# Side-chain choices in a nanobody against ribosomal protein bL25

The target is large ribosomal subunit protein bL25 from Enterobacterales.

Target sequence: MFTINAMKRTSKGKGSNRRLRASNKFPAVIYGGKESAIPITLEQETLINIQKNIDFYREILKLVVDNQEIKVKVQAVQRHPFKPKFYHIDFIRI

Starting nanobody, numbered sequentially along the chain: EVQLVESGGGLVQPGRSLTLSCAASGFDIGGYTMGWYRQAPGKQRELVAAIGLIRTKYADSVKGRFTISRDNAKNSIYLQMNSLRPEDTALYYCAIPMASFDDIEGDDAGNYWGQGTQVTVSS

The two are predicted to dock like this:
Amino acid sequence: MFTINAMKRTSKGKGSNRRLRASNKFPAVIYGGKESAIPITLEQETLINIQKNIDFYREILKLVVDNQEIKVKVQAVQRHPFKPKFYHIDFIRI
Amino acid sequence: EVQLVESGGGLVQPGRSLTLSCAASGFDIGGYTMGWYRQAPGKQRELVAAIGLIRTKYADSVKGRFTISRDNAKNSIYLQMNSLRPEDTALYYCAIPMASFDDIEGDDAGNYWGQGTQVTVSS
Repeated sequence: MFTINAMKRTSKGKGSNRRLRASNKFPAVIYGGKESAIPITLEQETLINIQKNIDFYREILKLVVDNQEIKVKVQAVQRHPFKPKFYHIDFIRI
Repeated sequence: EVQLVESGGGLVQPGRSLTLSCAASGFDIGGYTMGWYRQAPGKQRELVAAIGLIRTKYADSVKGRFTISRDNAKNSIYLQMNSLRPEDTALYYCAIPMASFDDIEGDDAGNYWGQGTQVTVSS
């Protein structure tokens, strides 16, 4: 089971997301279940290394947000086919 | 080098079925959100169906009639269209949406698009 540290985001939108990507980070979101969606920020290098194992896309993951562990699966990945980096990830609560 | 090639369109009678295919090349679809969109003459392009790794999403107008599916081994997605109606007449596009799964309904110029396959439902 992969464990990934994440930071909550308070701002959203294209301008804020562009600044994140310029600092080698990218936006993601946790949703599903009965709880509200949690917008988060992830580090590119961490995710690029983890995703080399295909089990990243198949297995339950643990996200650590504000010292709380959340079990999720990767629901959707957004990246341009010509760019090696993540643009955005949707995670769904398990 | 990256291509999305739609096929399976045609002229069919109302009430009949068609299966659309989208073959991807130049990348592996296994880690991507994919979708089908359609554009009727004089209208904006609209989402028909999208498929993530776990959940799918459908336009209200096609729920219960259309089914999106993915075959990662064939690097393809499909749209099974049952109980076709004249209002389903459109150019159908395979796409890679670039927004969060909950925000993909619109025609976003930033999406990666195929060339389209025509579906015409007429007597």

All structures and changes in binding described here are computed rather than measured.

## CDR1 and CDR3 along the target's loop and strands

In the first candidate, Y32E, the binder's predicted hold on the target is weaker. Tyr32 of CDR1 rests against target loop residues Arg79 and Pro81, whereas the glutamate variant has no reliably modelled pose. A negative charge might seem to suit arginine, but the ring's broad surface probably matters more. The starting design remains the incumbent, the best so far.

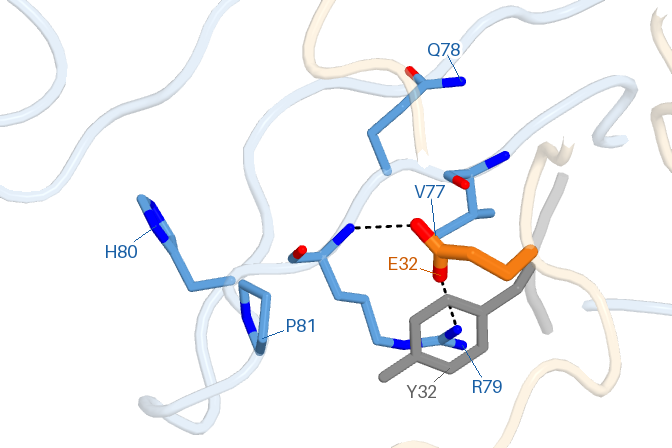
Y32E beside target residues Arg79 and Pro81, with the old side chain gray, the new one orange and the target's residues blue. These views use one predicted model apiece and draw its polar contacts as dashes; the description keeps to bonds found in a majority of the models.

Predicted affinity after F101W stands far above that of the incumbent, and the edit is carried forward. Both CDR3 rings lie on target Ala76. A larger ring can bury more surface, but the contacts do not explain the gain: binder residues 100 and 101 lose hydrogen bonds to target Asp90, and binder Ala99 loses its bond to target Gln78.

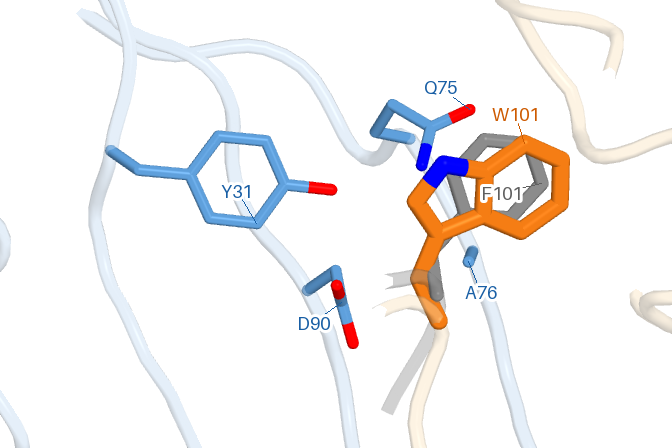
F101W near target Tyr31, Gln75, Ala76 and Asp90.

What T33P does to modelled binding is weaken it greatly. Thr33 of CDR1 hydrogen-bonds to the backbone of target Val77 through both its own backbone and its hydroxyl. Proline has neither an amide hydrogen nor a hydroxyl, which may be why this candidate cannot be placed with confidence.

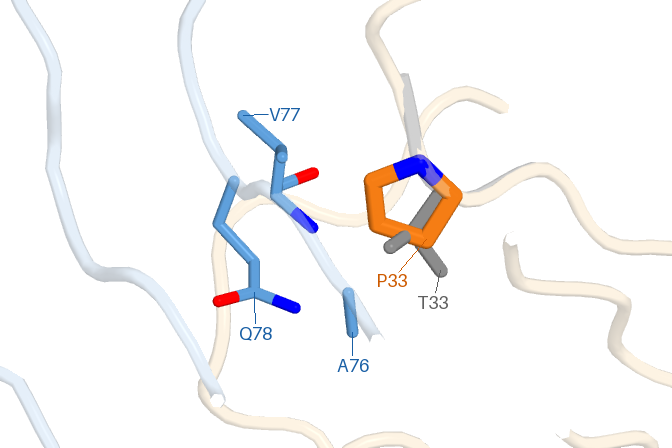
T33P laid onto the earlier design's pose, beside target Ala76, Val77 and Gln78.

Edited by D102L, the binder is expected to bind more strongly, and this candidate becomes the incumbent. Asp102 of CDR3 has no steady partner, while leucine reaches target Val29 and Tyr31, strand residues that plausibly prefer a nonpolar neighbor. The hydrogen bonds from binder residues 99 to 101 also return.

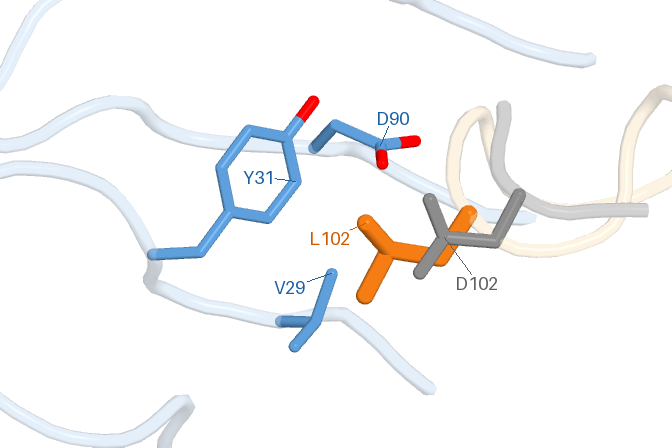
D102L near target Val29, Tyr31 and Asp90.

## CDR2 and CDR3 on the strand surface

The predicted effect of R55N on binding is essentially null, so CDR2 keeps Arg55. Asparagine gives up contact with target Ile92 but preserves the packing and backbone hydrogen bond with target Gln75. Arginine's extra reach and charge appear to add little.

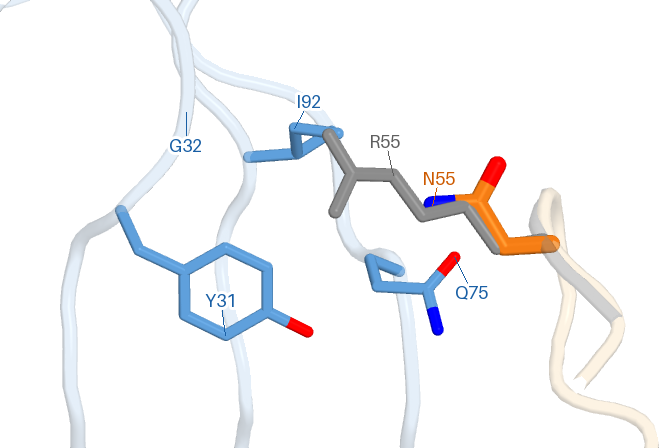
R55N near target Tyr31, Gln75 and Ile92.

The calculation places W101I far below the incumbent. Binder Trp101 by now lies against target Tyr31, Ala76 and Asp90. Isoleucine keeps the backbone bond to Asp90 but covers only Ala76, and binder Ile54 and Ser100 lose contact with target Lys73 and His88, respectively. The site seems to reward a broad ring over hydrophobicity alone.

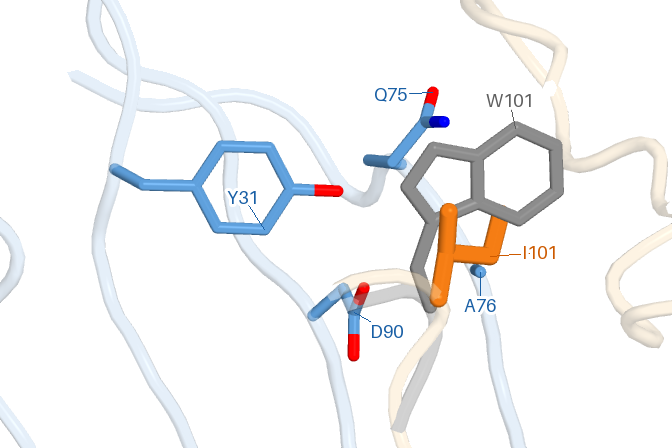
W101I near target Tyr31, Ala76 and Asp90.

In the S100L variant, the computed hold on the target is much weaker. Ser100 of CDR3 sits against target His88 and hydrogen-bonds to target Asp90. With leucine no dependable pose emerges, perhaps because it adds bulk while removing the hydroxyl that pairs with the carboxylate.

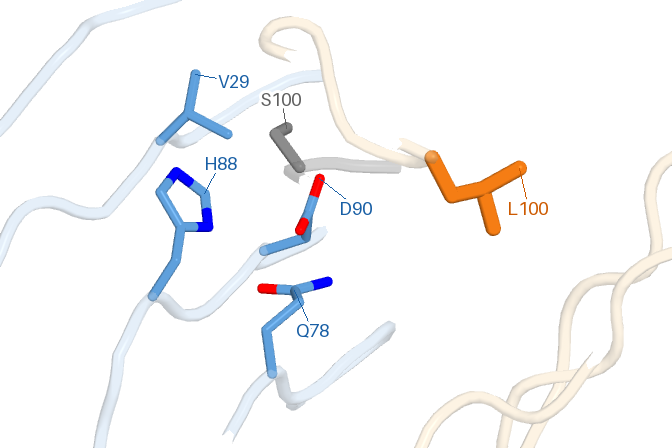
S100L laid onto the earlier design's pose, near target Gln78, His88 and Asp90.

## Around the target's Val77 and Pro81

Modelled affinity after F27R falls below the incumbent's. Phe27 of CDR1 presses on target Pro81, while arginine only grazes Pro81 and Phe82. Binder Glu1 picks up target Phe82, but binder Val2, Tyr32 and Ile96 all lose Pro81. This suggests that the phenyl ring organizes a nonpolar cluster around the proline.

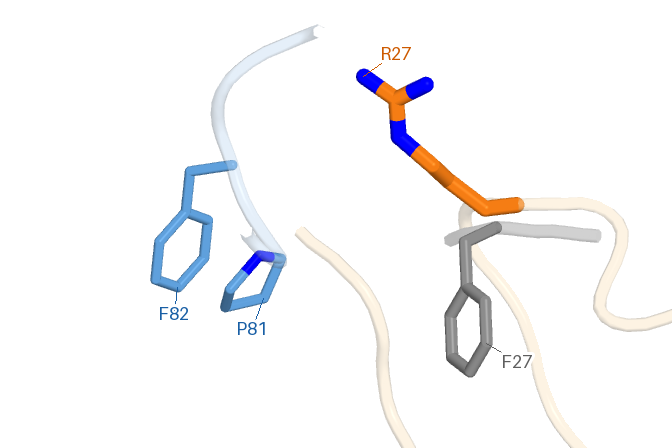
F27R beside target Pro81 and Phe82.

T33S is predicted to weaken binding. Serine keeps a hydroxyl bond to target Val77 and touches target Ala76, but the bond between the backbones disappears, as does binder Trp101's packing on target Asp90. New contacts, including salt bridges from binder Glu105 and Asp107 to target Arg9 and Arg21, do not compensate. Threonine's branched side chain may help hold the backbone in position.

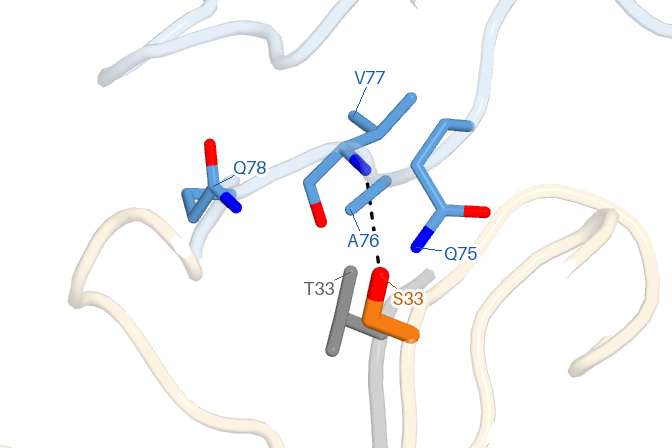
T33S beside target Ala76, Val77 and Gln78.

With S100Y, the binder is expected to bind far less strongly. The serine that meets target His88 and Asp90 gives way to a large ring, and the pose becomes uncertain. Tyrosine has a hydroxyl too, but much farther from the backbone. Together with leucine, it points to a site with little room.

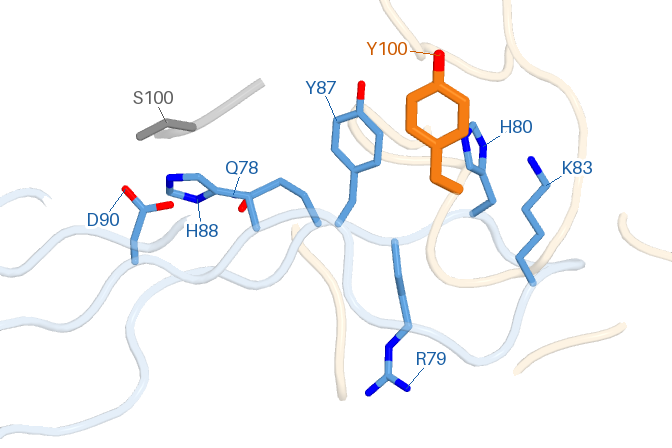
S100Y laid onto the earlier design's pose, near target His80, Tyr87, His88 and Asp90.

The computed effect of T33A is strongly unfavorable. Alanine touches target Ala76 but makes neither hydrogen bond to target Val77. Binder Ala99 also loses its bond to target Gln78, and binder Trp101 its packing on target Asp90, although other contacts form, including a salt bridge to target Arg9. Serine's milder loss suggests that the hydroxyl matters.

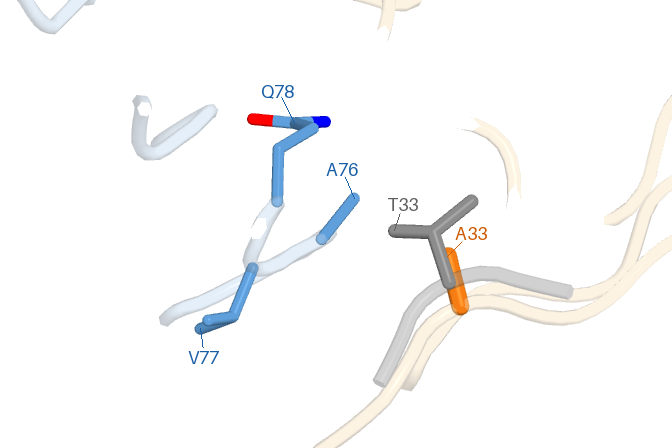
T33A beside target Ala76, Val77 and Gln78.

The prediction puts Y32F about level with the incumbent, which keeps Tyr32. Phenylalanine covers target Arg79 and Pro81 as tyrosine does, so here the ring seems to do the work and the hydroxyl looks dispensable.

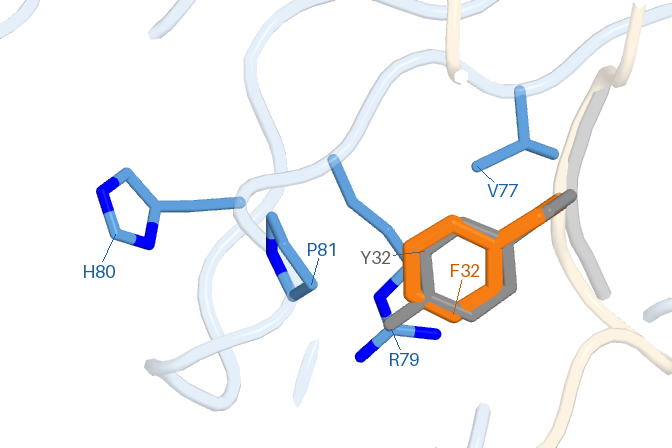
Y32F near target Arg79, His80 and Pro81.

In the Y112A variant, the modelled hold is weaker. Tyr112 of CDR3 leans on target Pro81 and Phe82, while alanine scarcely reaches Pro81. A methyl group is probably too small to cover these rings.

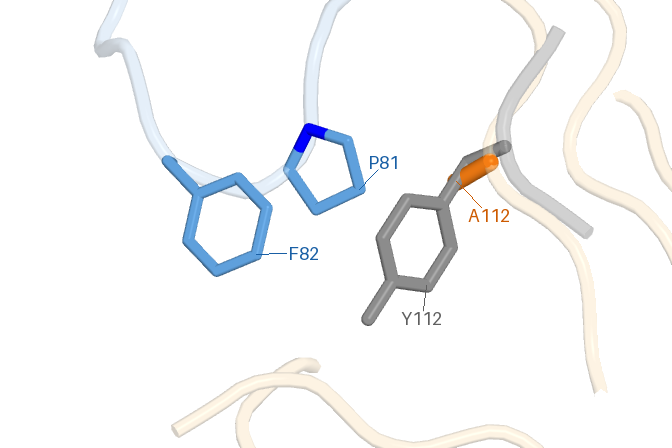
Y112A beside target Pro81 and Phe82.

## Positions around the target's Gln78

Predicted affinity after P97I stands above the incumbent's, and the edit joins F101W and D102L. Proline and isoleucine both merely brush target Gln78, so the contacts do not explain the improvement. One possibility is that replacing proline lets CDR3 adopt its bound shape more easily.

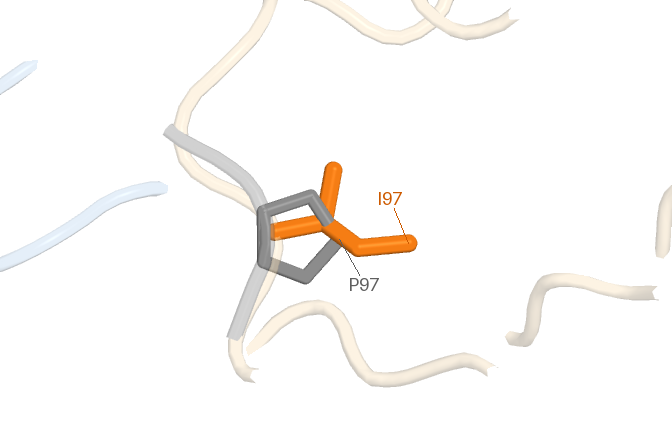
P97I, with no target residue close enough to be drawn.

A99L leaves computed binding about as it is, and CDR3 keeps Ala99. Either residue hydrogen-bonds to target Gln78 through its backbone, and the larger side chain finds no new partner.

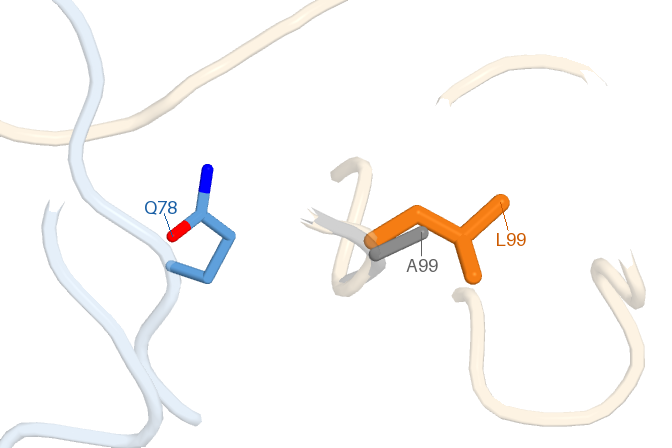
A99L beside target Gln78.

If Y32F is made again, now alongside Ile97, the binder is expected to bind about as strongly as the incumbent. Contact with target Arg79 and Pro81 again survives the loss of the hydroxyl, and tyrosine stays.

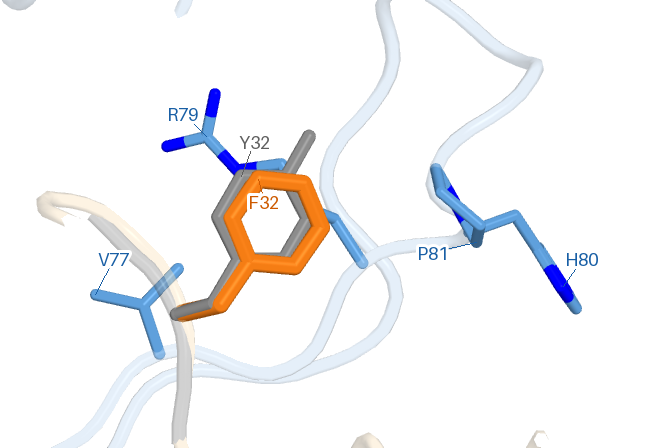
Y32F near target Val77, Arg79, His80 and Pro81.

The predicted effect of T33M is unfavorable. Methionine keeps the backbone bond to target Val77 and lies against target Ala76 and Gln78, but has no hydroxyl to offer. Binder Gly31 gains a backbone bond to Val77 and binder Met98 meets Gln78, while binder Ser100 and Trp101 lose their packing on target His88 and Asp90. The added contacts apparently cannot replace threonine's fit.

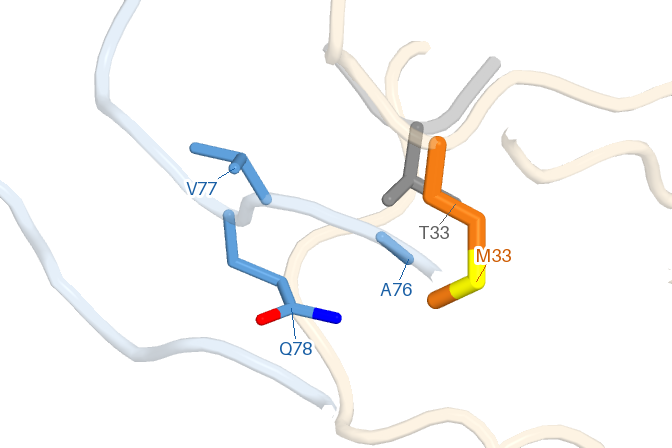
T33M beside target Ala76, Val77 and Gln78.

## The whole interface

The best design of the series carries P97I, F101W and D102L. Its interface is modelled with confidence, and its predicted binding is far better than that of the start.

Final sequence: EVQLVESGGGLVQPGRSLTLSCAASGFDIGGYTMGWYRQAPGKQRELVAAIGLIRTKYADSVKGRFTISRDNAKNSIYLQMNSLRPEDTALYYCAIIMASWLDIEGDDAGNYWGQGTQVTVSS

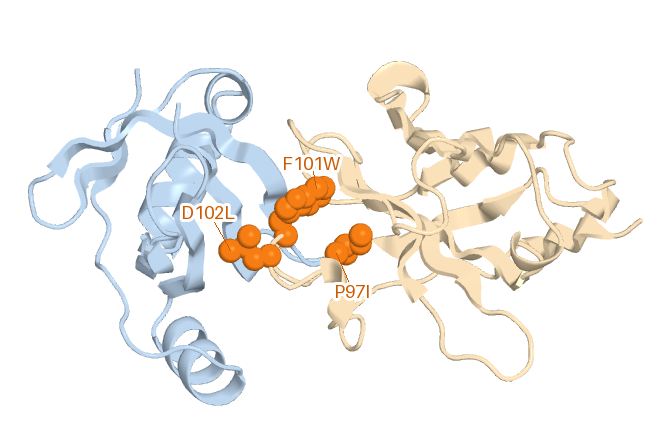
The final complex, with the target pale blue, the binder pale orange and the side chains changed by P97I, F101W and D102L as orange spheres.

On the target's strands, the predictions favor a broad tryptophan at binder position 101, a nonpolar leucine at 102 and a small serine at 100 that bonds to target Asp90. They favor threonine at 33, the only residue tried that makes both hydrogen bonds to target Val77. Around target Pro81 they favor aromatic rings at binder positions 27, 32 and 112, with tyrosine or phenylalanine serving at 32. Isoleucine is preferred to proline at 97, for reasons the contacts leave open.

Binder positions 55 and 99, which hydrogen-bond through their backbones, tolerate the replacements tried. The predictions argue against charge at 27 or 32, bulk at 100, smaller side chains at 101 or 112, and trading away Thr33, even when new contacts appear elsewhere.